Side-chain changes in a minibinder against tRNA-specific adenosine deaminase

The binder covered a largely basic surface of tRNA-specific adenosine deaminase from Eubacteriales. The site comprised a helix near the C-terminus, where arginines and lysines surrounded a hydrophobic patch, a loop bearing charged and aromatic side chains, and a few residues nearer the N-terminus. All structures and outcomes here were computed, not measured, and experiments might disagree with them.

Target sequence: MTDEEIMRRCIALAEKATENGDVPVGAVVVRRSSGEIVGEGYNRREADGCSLAHAELMAIKQASETLGGWHLTDCALYVTLEPCAMCAGAVINSRVDEVIWGASDPRFGACGSKIDLFSLGFNHTPAVRSGVLADECAALLKSFFRKLRERGKRRSRGGDVND

Starting sequence of the 80-residue binder: QRRKLSIDEIVDLILDDDEYDVDEIAEAIEESGYDEDDVDYIVYLALYDDDSPRVYRRAMRLYRRFAGDADFDYFVRNFR

Co-folded model of the target and the binder:
Amino acid sequence: MTDEEIMRRCIALAEKATENGDVPVGAVVVRRSSGEIVGEGYNRREADGCSLAHAELMAIKQASETLGGWHLTDCALYVTLEPCAMCAGAVINSRVDEVIWGASDPRFGACGSKIDLFSLGFNHTPAVRSGVLADECAALLKSFFRKLRERGKRRSRGGDVND
Amino acid sequence: QRRKLSIDEIVDLILDDDEYDVDEIAEAIEESGYDEDDVDYIVYLALYDDDSPRVYRRAMRLYRRFAGDADFDYFVRNFR
């Protein structure tokens, strides 16, 4: 599978997050030597009531279960949005070899935007690549917020009764 | 007008204590060429960064400038 094909899988996972009112972020972990997806996740912060329920952590946890260990060398993490500090730390701790994201996160991205956690000299440094389907990943976020705004307009205009 | 602000810079204007009123921020948004879809994202980033009542009120007034009568509490229900 190409980077773009894998990122489209992340986008499809991200859309699942919106079913529970979660911001649409999706992630997969791929075993680099086989090309197999060994972990998948999407944002579940609202669905699970848990601040740890980021797409990346869910995918990393599943990959560890699939592979039978915490050490995720030979793995790449793909995610629709630049990882935050928590998820970048999880990459370091799990020894994920490569991180690839779509859209940058100017306020909370910890892989080059707000801070570059991977440049600070911890005991593991993944390879990084960014911008895979960046416009589509950014549009995913914008579409989610636009739909919330449009629903809010309908509630204000058509909400004369019990709705 | 010659200097367009990034989304990150606009968010900082919202977060700054009493330096910029909502009208000035809205003007900066318009001069930078952003639309209401961008304002949705700007408001999200600001409230995710700082959920204080002060920032909430500034974000709400800014949102209403671009989204009109849209239900702000509904829009932000998953950010707080």

Binder helix 1 met target R107, helix 3 spanned that loop and the target helix around F145, and helices 4 and 5 lay against the same target helix. Each variant was made from, and compared with, the best design so far, termed the parent.

1. It was A70L+F75L whose consequences were examined first: predicted binding worsened sharply. In the parent, binder A70 rested against target K153, and binder F75 against target F145, L148 and R149. The variant could not be placed reliably. Crowding at position 70 or loss of the aromatic ring could have been responsible.

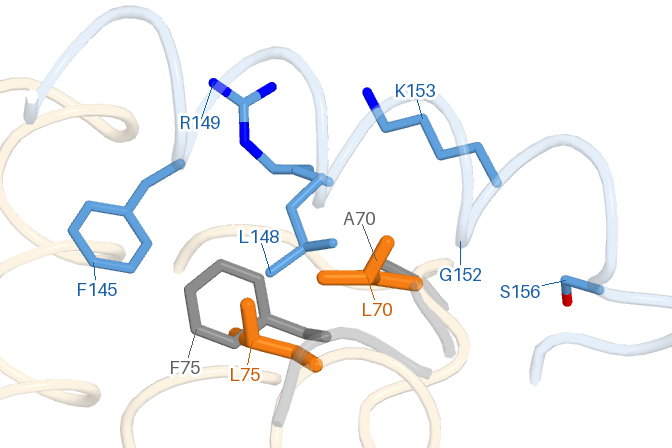
A70L+F75L near target F145, L148, R149 and K153, with old side chains in gray, new ones in orange and target residues in blue. Throughout, dashed lines are the polar contacts of just the one model drawn; the text follows the consensus of the predictions, so the two can differ.

2. Predicted binding by the Y48R+F75H variant trailed far behind that of the parent. Binder Y48 had lain against target R45 and F108, and no dependable bound arrangement remained. Polar histidine may have suited the hydrophobic patch poorly, although this pair alone could not assign the loss.

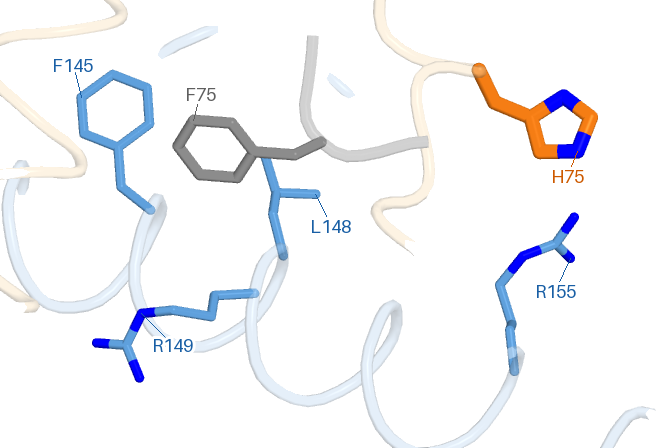
F75H near target F145, L148 and R149, with the variant superposed on the parent's pose.

3. Under L15E, the computed affinity hardly moved. Binder L15 had only grazed target R107, whereas glutamate formed a salt bridge with it, and binder Y41 gained contact with target P106. Binder D8, D12 and D49 already paired with that arginine, so another acid was perhaps redundant. The change was not retained.

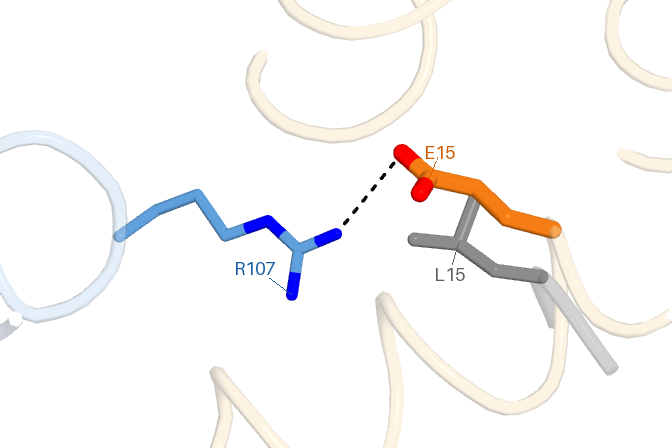
L15E beside target R107.

4. For Y63L+Y74P, the consequence was much weaker predicted binding. Binder Y63 had contacted target R149, and binder Y74 target L148, R151 and R155. The variant's placement was uncertain. Both rings were gone, and proline, lacking a backbone amide hydrogen, may also have disturbed helix 5.

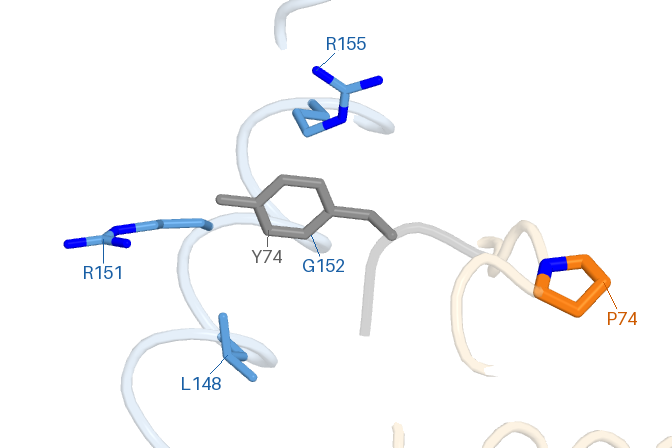
Y74P near target L148, R151 and R155, with the variant overlaid on the parent's pose.

5. Modelled binding by the D38G+Y48L variant resembled that of the parent, which was kept. Glycine gave up the salt bridge to target K142, while leucine preserved contact with target F108 but not R45. Neither that bridge nor the tyrosine ring appeared essential, unless the changes offset each other.

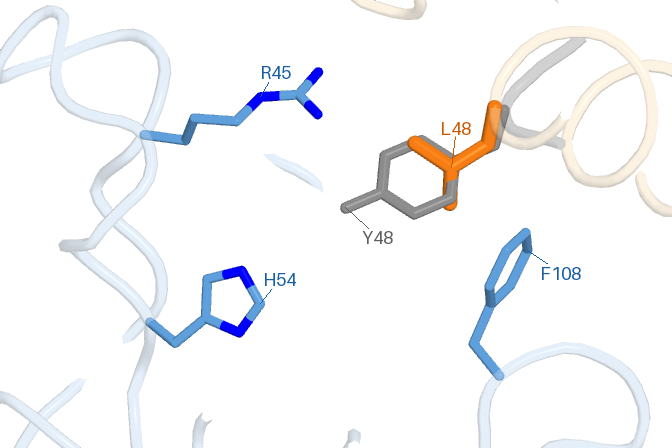
Y48L among target R45, H54 and F108.

6. Under E36W+A70K, the predicted affinity fell steeply. Binder E36 had formed salt bridges with target R149 and K153, and binder A70 had touched that same lysine. No trustworthy complex emerged, but removing an acid and adding a base plausibly made a poorer match to this positive surface.

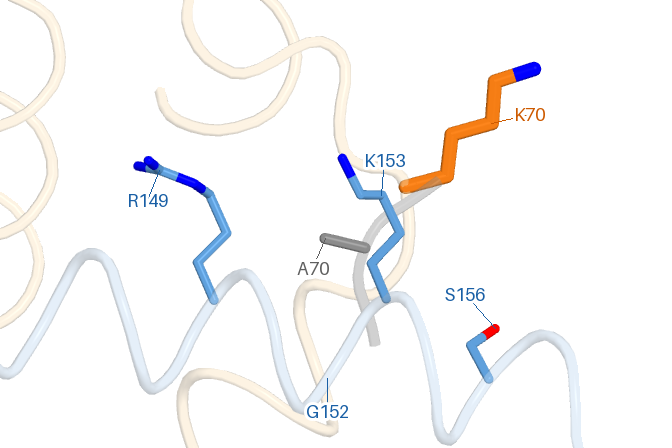
A70K near target R149, G152, K153 and S156.

7. It was A67Q+A70Q that came next: predicted binding worsened. Binder Q67 still met target R149, but binder Q70 left target K153 and only brushed S156. Binder D37 gained contact with target K142, while binder E36 and Y74 lost packing against target R149 and L148, respectively, and binder D71 lost its backbone hydrogen bond to target G152. The longer side chains may have unsettled a close fit.

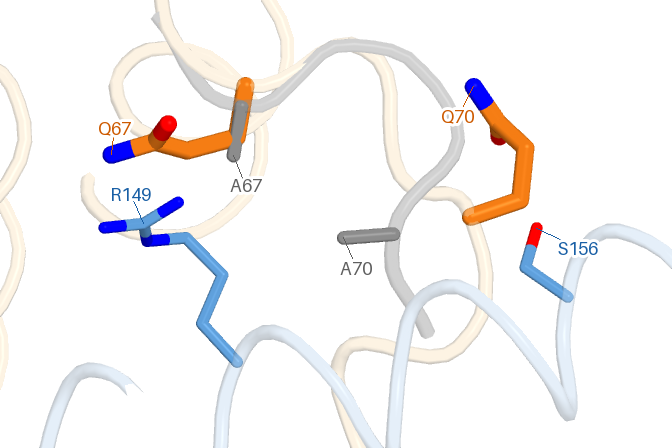
A67Q+A70Q near target R149 and S156, with the parent superposed on the new pose.

8. Computed binding by the D40Q+Y74F variant fell far short of the parent's. Binder D40 had lain against target F145 and formed a salt bridge with R149, while binder Y74 had touched target L148, R151 and R155. The variant lacked a reliable pose. These modest changes removed a charge and a hydroxyl, and either loss could have mattered.

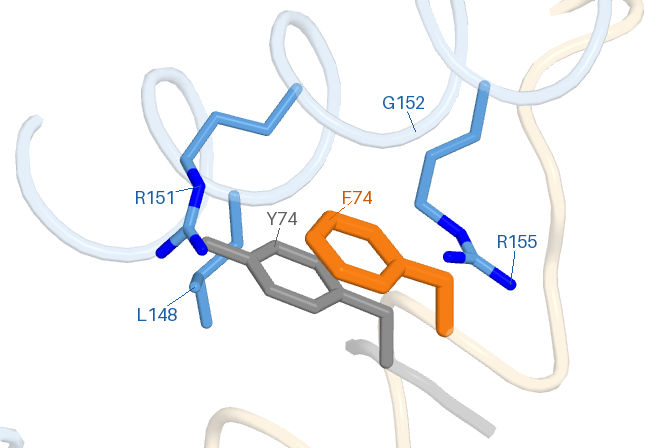
Y74F beside target L148, R151 and R155.

9. Under A70S+F75M, the expected affinity moved downward. Serine added hydrogen bonds to the backbone of target R149 and K153, and binder D8 and F79 gained contacts with target P106 and L148, respectively. However, methionine failed to reach target F145, and binder Y74 lost target L148. The lost aromatic packing may have outweighed the gains.

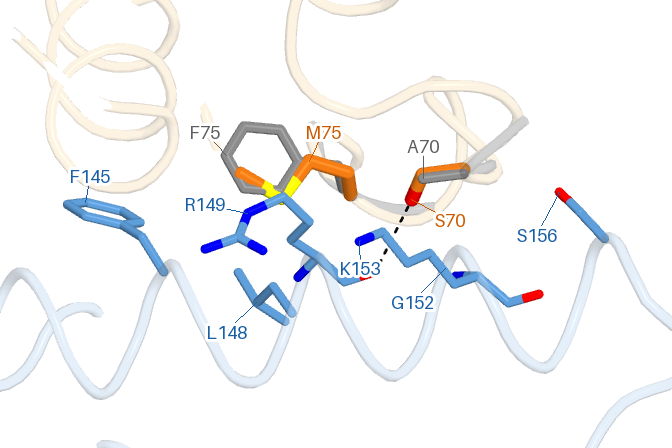
A70S+F75M near target F145, L148, R149 and K153.

10. With D40Y+L45E, the consequence was a large drop in predicted binding. The parent had paired D40 with target R149 and set L45 against target R107 and F108. The variant's binding mode was unresolved, leaving both the lost ion pair and a charge beside target F108 as possible causes.

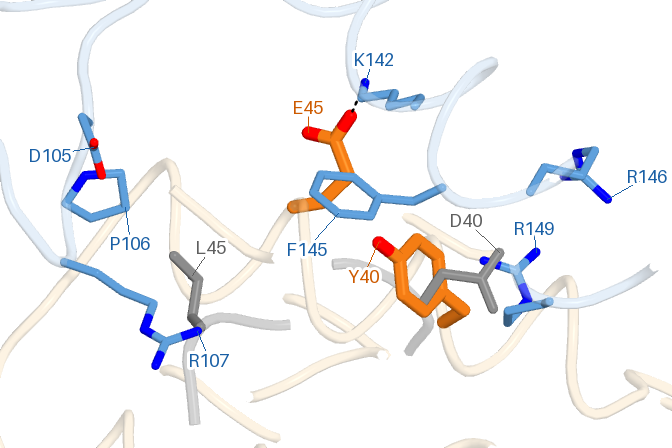
D40Y+L45E near target D105, R107, F145 and R149.

11. Predicted binding by the F75L+F79E variant lagged far behind that of the parent. Both binder phenylalanines had contacted target F145, and no convincing pose was found without them. Every variant replacing F75 had fared poorly, suggesting a need for its ring, though each carried a second change.

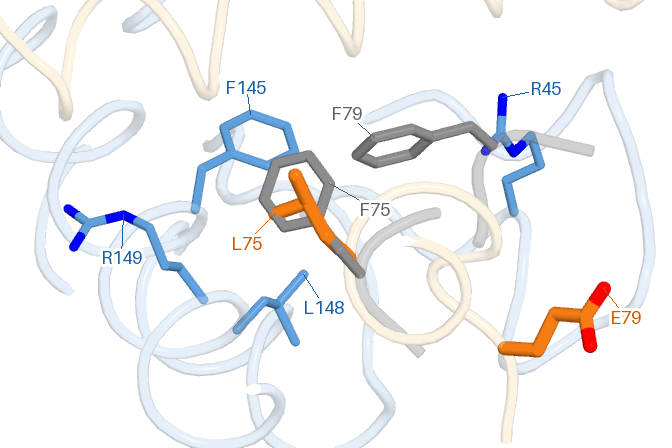
F75L+F79E near target R45, F145, L148 and R149.

12. Under D8S+Y41L, the predicted affinity moved upward. Serine exchanged the salt bridge to target R107 for a hydrogen bond and kept the backbone hydrogen bond. Leucine only skimmed target F145, against which binder Y41 had rested. These contacts did not explain the gain, and neither change was isolated. Both were carried forward in the new parent.

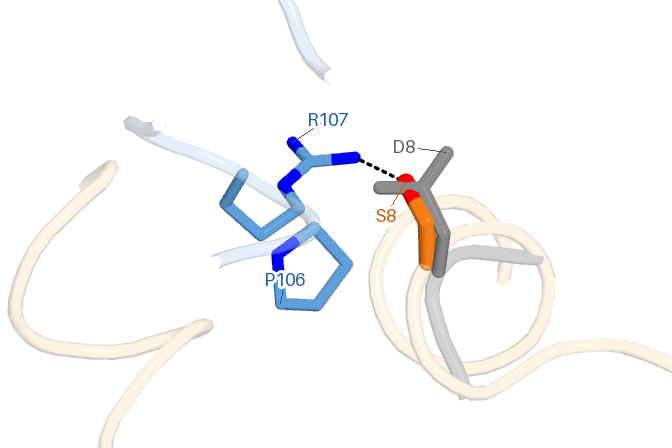
D8S beside target P106 and R107.

13. It was Y48R alone whose effect was examined here: predicted binding improved. In this parent, binder Y48 touched target F108. Arginine kept that contact and added a salt bridge to target D105, an acid within a mostly basic site, which probably contributed to the gain. This pointed to F75H as the liability in variant 2, although the parents differed. The variant became the parent.

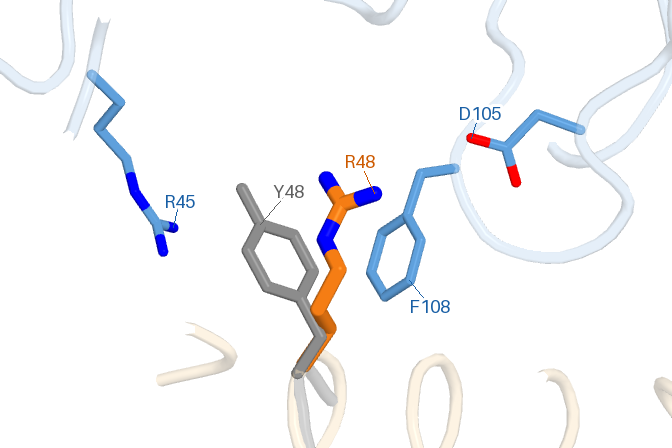
Y48R among target R45, D105 and F108.

14. Modelled binding by the L45Y variant was close to that of the parent. Tyrosine retained target R107 and F108 and reached P106, while binder L41 settled against target K142 and F145. Binder R48, however, lost its bridge to target D105, and binder F79 lost target L148. Gains and losses apparently balanced, and leucine was kept.

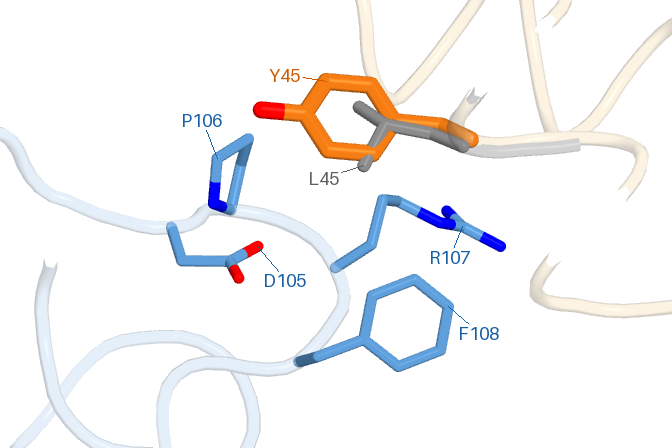
L45Y beside target D105, P106, R107 and F108.

15. Under E36A, the computed affinity was essentially unchanged, and the parent stood. Glutamate had formed a salt bridge with target R149, which alanine scarcely reached. Binder D37 and D40 also engaged that arginine and perhaps sufficed. The loss in variant 6 therefore more likely arose from the tryptophan or lysine than from the missing acid.

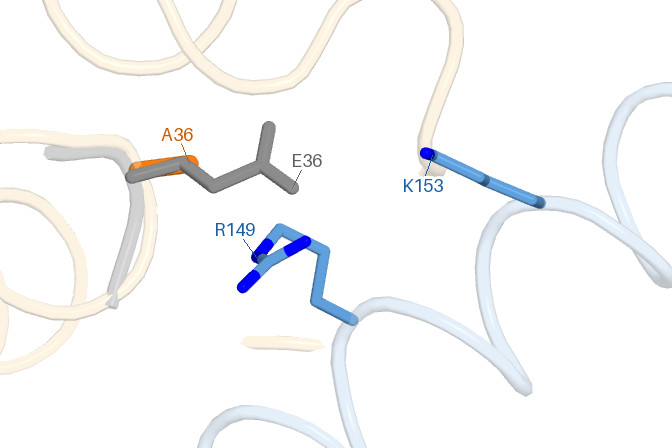
E36A near target R149 and K153.

16. For D71K, the consequence was far weaker predicted binding, and the change was discarded. Aspartate had formed a salt bridge with target R155 and backbone hydrogen bonds with G152 and S156, whereas lysine only grazed G152. Binder L45 lost target R107 and F108, and binder F75 lost target R149, although binder F79 gained target V23 and F144. Repulsion from target R155 may have shifted the wider interface.

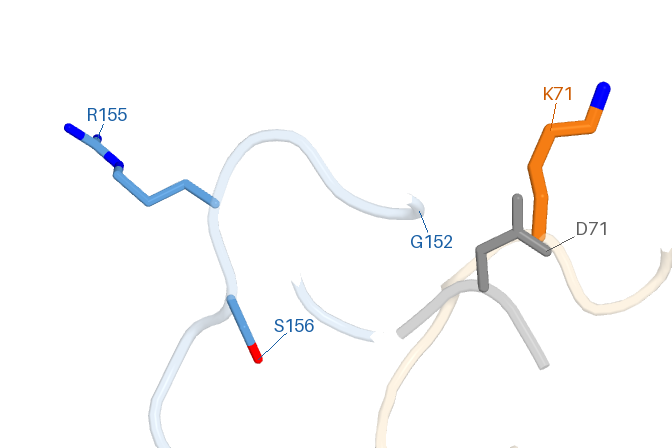
D71K near target G152, R155 and S156.

The best design was variant 13, carrying D8S+Y41L+Y48R. Its interface was modelled with confidence, and its predicted binding far surpassed that of the starting design.

Final sequence: QRRKLSISEIVDLILDDDEYDVDEIAEAIEESGYDEDDVDLIVYLALRDDDSPRVYRRAMRLYRRFAGDADFDYFVRNFR

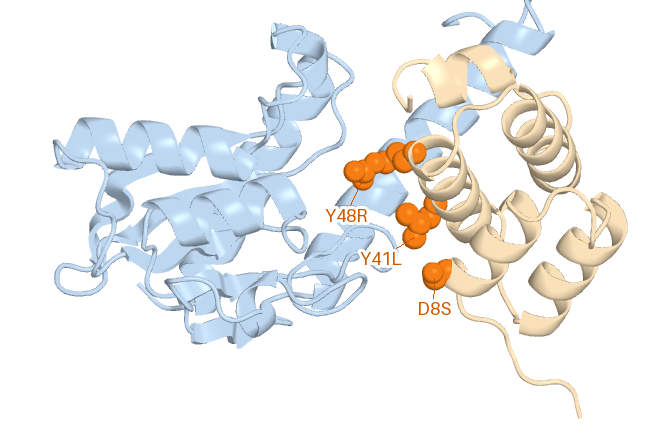
The final complex, with the target in pale blue, the binder in pale orange and the side chains changed by D8S+Y41L+Y48R as orange spheres.

Overall, the predictions favored an acidic binder face with aromatic packing and a locally matched positive charge. Single changes gave the clearest evidence, supporting aspartate at binder position 71, facing target R155, and arginine at 48, facing target D105. S8 and L41 were favored as a pair. Paired changes suggested, less firmly, keeping binder F75 and F79 against target F145 and L148, tyrosines at 63 and 74, an acid at 40 and small residues at 67 and 70. Binder position 45 accepted leucine or tyrosine against target R107 and F108, while acids at 15, 36 and 38 appeared optional. The predictions disfavored lysine at binder position 71 and, within paired changes, bulk at 70, proline in helix 5 and loss of the rings covering the target's hydrophobic patch.